The target is an SHSP domain-containing protein from Rhodococcus.

Target sequence: MAWPIGRHADMAQSDPFRIWDSWTPPVTVEETADSYVVEAEVPGVPRENIDVNLSGNELSIEGEITERKRVGLIRHQTRRTGQFRYRATLPGEVDGDKVAALLENGMLRVEIGKAEAARARRIEITSG

Starting nanobody, numbered sequentially along the chain: DVQLVESGGGLVHPGGSLRLSCAASGRTSSVKAMGWFRQAPGKDREFVAAIGWGGGITYYADSVQGRFTISRDNDKNSVYLQMNSLKPEDTAVYYCAATRRILLSDNEKDYDYWGRGTQVTVSS

All structures and binding outcomes here are computational predictions, and none has been measured.

The first design makes the substitution Y59R in CDR2, which our calculations indicate is neutral toward complex formation. Binder Tyr59 rests against target Leu102, and arginine keeps that contact while bringing its positive charge near target Arg47. Binder Lys32 also loses its hydrogen bond to the backbone of target Gly96. Neither change has an evident cost, and the starting nanobody remains the parent.

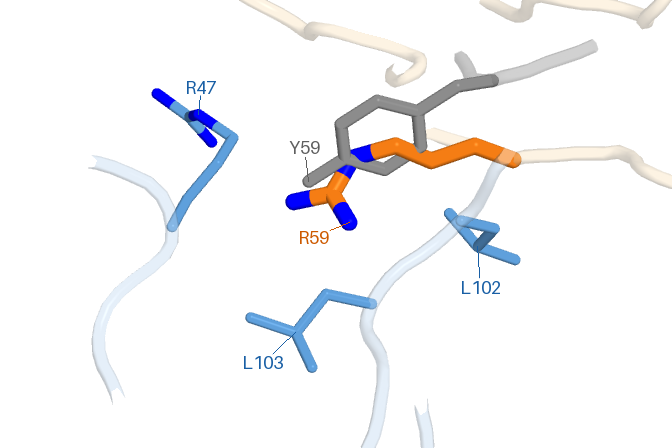
Y59R near target Arg47, Leu102 and Leu103, with the old side chain gray, the new one orange and target residues blue. Each close-up shows one of several predicted models, with close polar atoms joined by dashes; the text counts only contacts that most of the models share.

With G56V in CDR2 and I102N in CDR3, the target is predicted to be engaged less well than by the parent. Binder Gly56 only grazes target Glu111, but binder Ile102 sits against target Val52, Asn53, Val99 and Ala100 and forms a backbone hydrogen bond with Ala101. A polar amide probably suits this largely hydrophobic patch poorly, although the design cannot be placed reliably and the two effects cannot be separated. Both substitutions are dropped.

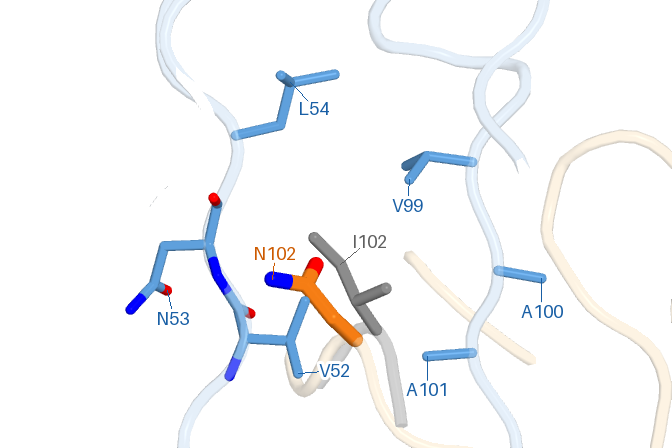
I102N laid onto the parent's pose, among target Val52, Asn53, Leu54, Val99, Ala100 and Ala101.

For modelled binding, pairing I57T in CDR2 with S105D in CDR3 is harmful. Binder Ile57 covers target Ala100, Ala101, Leu102 and Glu111, whereas the smaller threonine reaches only Ala100 and Leu102. Binder Ser105 brushes target Arg47, and aspartate finds no lasting partner despite its complementary charge. Either change could be responsible, and the parent stands.

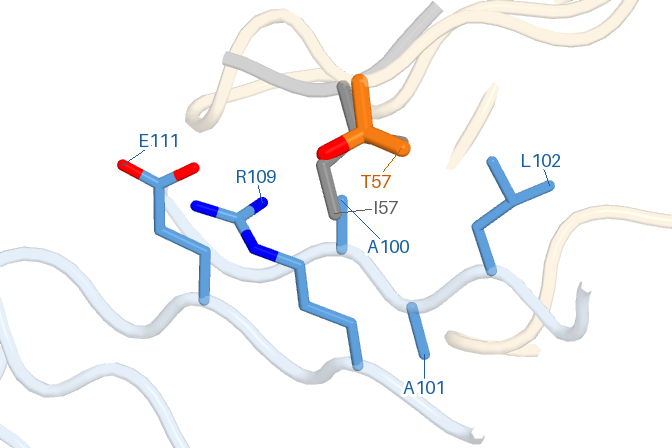
I57T beside target Ala100, Ala101, Leu102, Arg109 and Glu111.

Next is G54L in CDR2, which is predicted to bind more tightly than the parent. Binder Gly54 has no consistent contact, while leucine reaches target Glu111 and Gly113, plausibly covering strand surface that glycine leaves open. Elsewhere, binder Asp110 gains a salt bridge to target Arg47, and binder Lys32 loses its bond to target Gly96. This design becomes the parent.

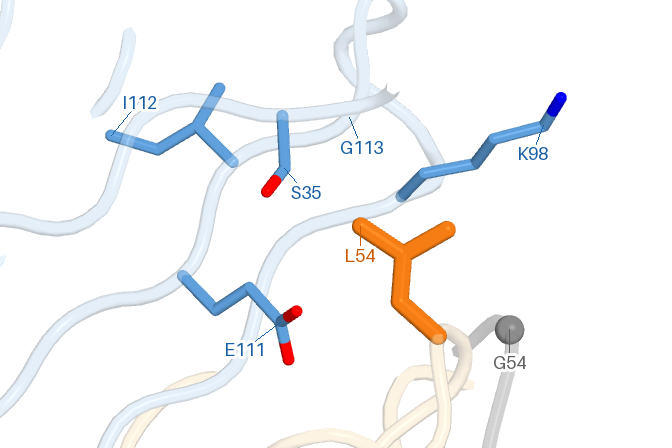
G54L with target Ser35, Lys98, Glu111, Ile112 and Gly113.

If S30G in CDR1 and L54S in CDR2 go ahead, the parent is expected to be outperformed by a wide margin. Binder Ser30 has no stable partner, but the Gly30 backbone hydrogen-bonds to target Asp97. Binder Ser54 trades leucine's packing for a hydrogen bond to target Glu111. Next door, binder Trp53 gains contact with target Ser35 and Val99 and a bond to the Lys98 backbone. The smaller residues may let both loops settle closer, though neither can be credited alone. Both are carried forward in the new parent.

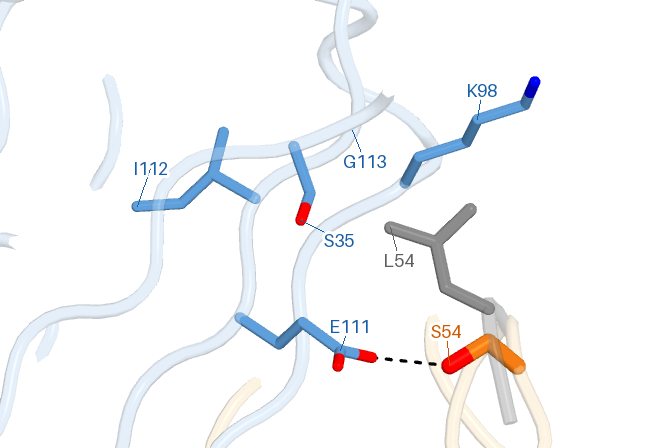
L54S with target Ser35, Lys98, Glu111, Ile112 and Gly113.

Our calculations indicate that I102E in CDR3 strongly disfavors complex formation. Glutamate replaces the isoleucine lying against target Val52, Asn53, Val99 and Ala100, and no dependable binding mode emerges. The likely reason is the cost of burying a charge on a mostly nonpolar surface, consistent with the earlier design containing I102N. Isoleucine stays.

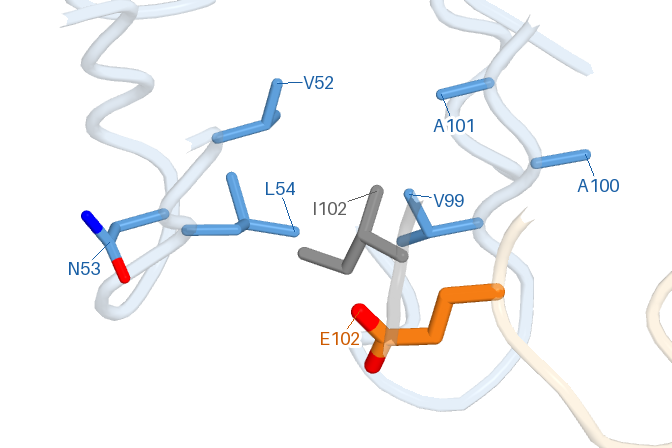
I102E among target Val52, Asn53, Leu54, Val99, Ala100 and Ala101.

With S54D and G56A in CDR2, predicted engagement is far poorer than the parent's. Aspartate replaces the serine's hydrogen bond to target Glu111 with a close approach of two negative charges. Binder Gly56, whose backbone bonds to target Arg109 in this parent, becomes an alanine that merely skims target Glu111. Binder Leu104 also loses its backbone bond to target Arg47. Repulsion and reduced loop flexibility may both contribute, and neither substitution is kept.

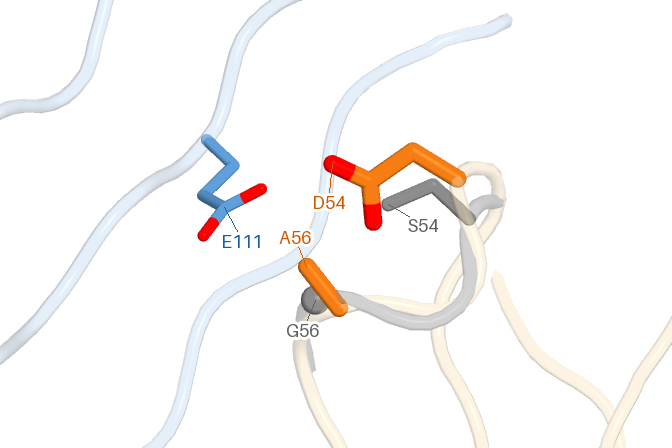
S54D and G56A around target Glu111.

For predicted binding, S105E in CDR3 is detrimental. Serine and glutamate alike make only glancing contact with target Arg47, so the added charge earns no salt bridge. The contacts do not explain the decline, although the design containing S105D also falls behind its parent. Serine is retained.

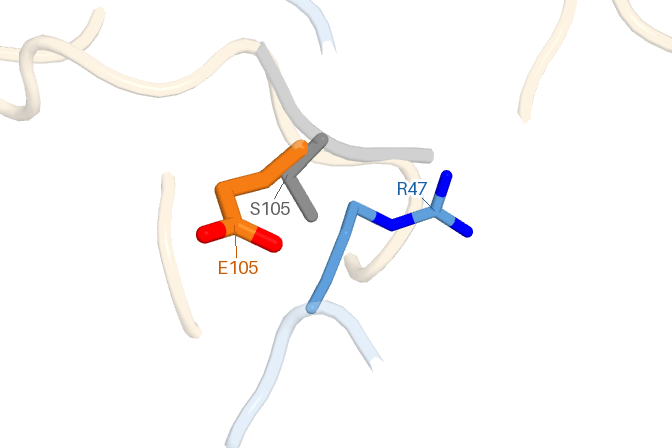
S105E next to target Arg47.

Turning to Y59E in CDR2, the prediction is looser binding than the parent's. Glutamate keeps the tyrosine's contact with target Leu102 and adds a salt bridge to target Arg47. However, binder Trp53 leaves target Ser35, and binder Ile57 leaves target Arg109. The new ion pair apparently does not repay the packing lost along CDR2, and the parent is unchanged.

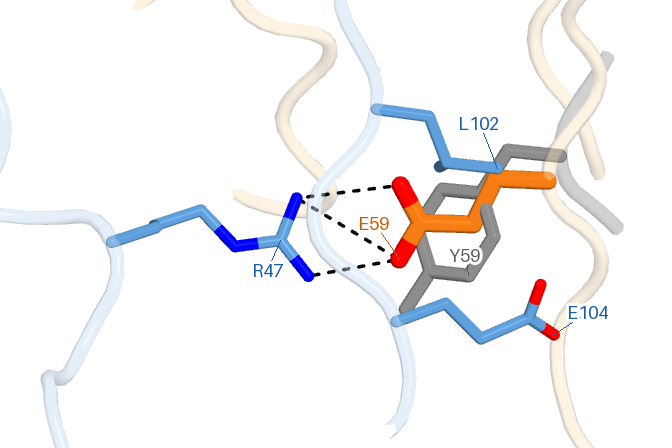
Y59E with target Arg47, Leu102 and Glu104.

If W53T is made in CDR2, the parent is expected to remain the better binder. Binder Trp53 spans target Ser35, Lys98 to Ala100 and Glu111 to Gly113, and hydrogen-bonds to the backbones of Lys98 and Glu111. Threonine instead bonds to the backbones of target Asp97 and Val99. Its neighbors rearrange: binder Gly30 and Ser54 lose their hydrogen bonds, while binder Lys32 regains its bond to target Gly96. The new contacts seem to compensate only partly for the broad indole ring, so tryptophan stays.

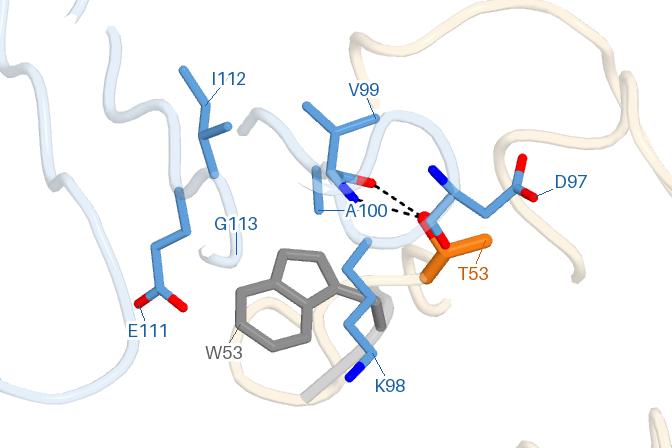
W53T against target Asp97 to Ala100 and Glu111 to Gly113.

Our calculations indicate that G56N with I57T, both in CDR2, leaves complex formation about as favorable as before. Asparagine gives up the glycine's backbone bond to target Arg109 and scarcely meets target Glu111. Threonine exchanges packing against target Ala100, Arg109 and Glu111 for a hydrogen bond to Glu111, and binder Trp53 loses touch with target Ser35. The new bond may offset these losses, but the pair is not adopted.

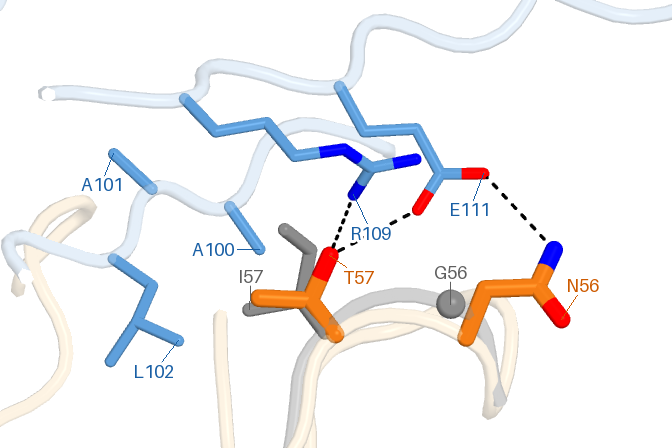
G56N and I57T near target Ala100, Ala101, Leu102, Arg109 and Glu111.

With S29R in CDR1 and L104D in CDR3, the modelled design engages the target much less well than the parent does. Binder Ser29 hydrogen-bonds to target Asp97, and the backbone of binder Leu104 bonds to target Arg47 and Ala101. The altered nanobody has no trustworthy placement, so its contacts are unknown. Aspartate might unsettle the backbone pairing, or arginine might fit poorly where serine sits. Both are discarded.

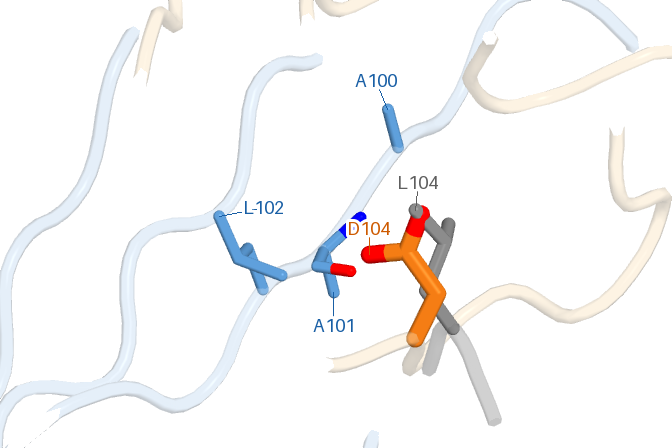
L104D beside target Ala100, Ala101 and Leu102.

For computed binding, W53L in CDR2 is very harmful. Leucine holds none of the tryptophan's contacts, and binder Gly30, Ser54 and Gly56 lose their respective bonds to target Asp97, Glu111 and Arg109. New interactions, including a salt bridge from binder Lys32 to target Asp97, do not rescue it. Leucine may fare worse than threonine because it supplies neither the ring's coverage nor replacement hydrogen bonds. The parent is kept.

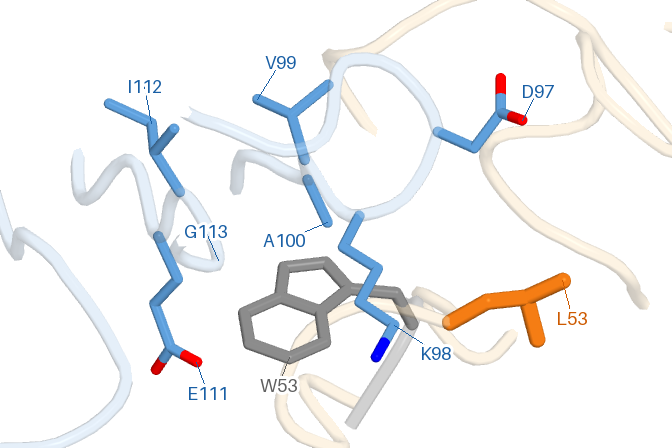
W53L with target Asp97 to Ala100 and Glu111 to Gly113.

Next is Y59W in CDR2, whose predicted binding is about the same as the parent's. Tryptophan lies on target Leu102 as tyrosine does, and binder Leu104 picks up contact with that same residue. The larger ring finds no additional partner, which may be why it brings no clear advantage. Tyrosine stays.

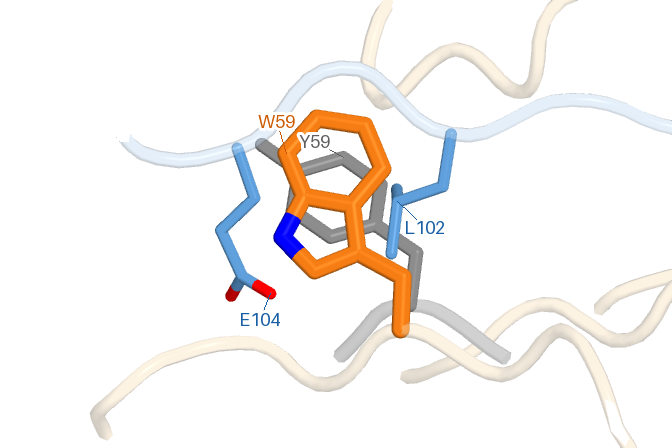
Y59W near target Leu102 and Glu104.

If I102L goes ahead in CDR3, the parent is expected to be the far better binder. Leucine preserves the backbone bond to target Ala101 and contact with target Val52 and Val99, but loses target Asn53 and Ala100. Binder Trp53 also comes away from target Ile112. Since the two side chains share size and hydrophobicity, the result suggests that this patch selects for isoleucine's beta-branched shape. The substitution is dropped.

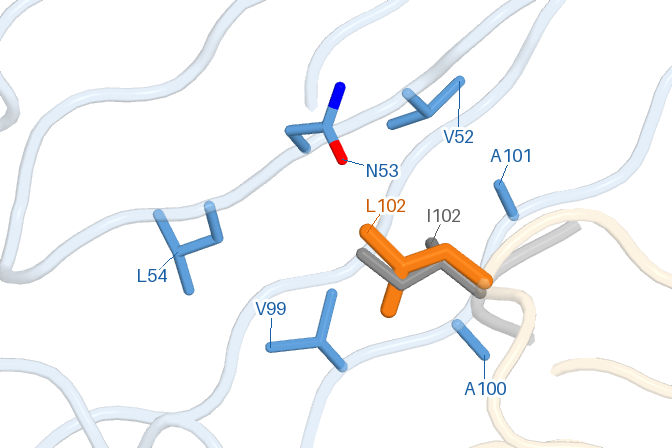
I102L among target Val52, Asn53, Leu54, Val99, Ala100 and Ala101.

Our calculations indicate that L103G in CDR3 greatly disfavors complex formation. Binder Leu103 nestles against target Arg47, Ala101 and Leu102, while glycine retains only faint contact with Ala101. Farther away, binder Gly30 loses its bond to target Asp97, and binder Trp53 loses its bond to target Glu111 and contact with Ile112. Removing the side chain probably sacrifices packing and loosens the loop. Leucine is retained.

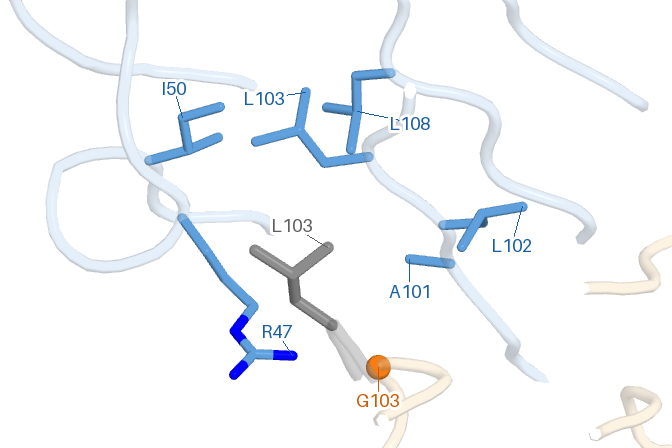
L103G with target Arg47, Ile50, Ala101, Leu102, Leu103 and Leu108.

With S54Y in CDR2, the target is predicted to be engaged far less well than by the parent. Tyrosine gives up the serine's hydrogen bond and spreads over target Lys98, Val99 and Glu111 to Gly113, all of which binder Trp53 contacts in the parent. That tryptophan loses target Ser35 and its bond to Lys98, and binder Gly30 loses its bond to target Asp97. Despite some added CDR3 packing, the ring appears to compete with its neighbor, and it is not kept.

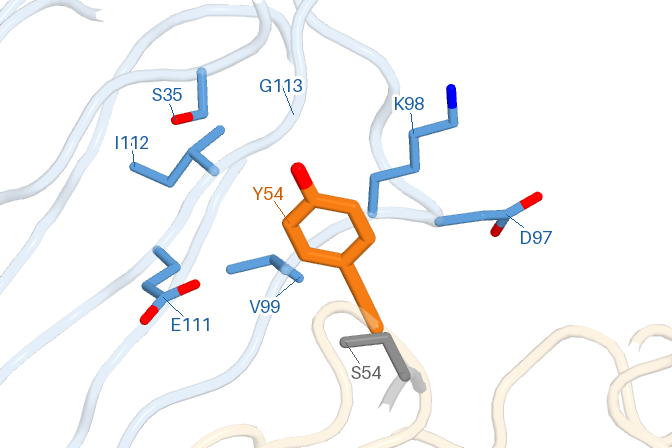
S54Y, with the parent laid onto the new pose, near target Ser35, Asp97 to Val99 and Glu111 to Gly113.

The best design overall carries S30G and G54S relative to the starting nanobody. It is predicted to bind far better than the start, with a confidently modelled interface.

Final sequence: DVQLVESGGGLVHPGGSLRLSCAASGRTSGVKAMGWFRQAPGKDREFVAAIGWSGGITYYADSVQGRFTISRDNDKNSVYLQMNSLKPEDTAVYYCAATRRILLSDNEKDYDYWGRGTQVTVSS

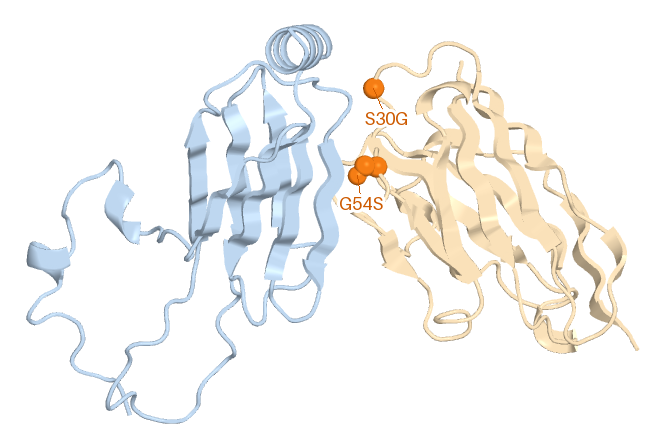
The final complex, with the target pale blue, the binder pale orange and the changes S30G and G54S as orange spheres.

The predictions favor a binder that holds the target strand around Val99 to Leu102 with both CDR3 and CDR2. In CDR3, they favor isoleucine specifically at 102, a packing side chain such as leucine at 103, and backbone hydrogen bonds from binder Ile102 and Leu104 to target Ala101. In CDR2, they favor the broad ring of Trp53, best supported by the combination of binder Ser54 bonding to target Glu111 and binder Gly30, in CDR1, bonding to target Asp97. Binder position 59 accepts tyrosine, tryptophan or arginine, and positions 56 and 57 tolerate asparagine and threonine as a pair.

The predictions argue against replacing binder Trp53, Ile102 or Leu103, and against tyrosine at 54, even though leucine there improves on glycine. They also discourage acidic residues at binder positions 59, 102 and 105, and possibly at 54 and 104, where these appear only in paired substitutions. An added salt bridge or a larger contact surface is not favored when it disturbs the contacts around binder Trp53.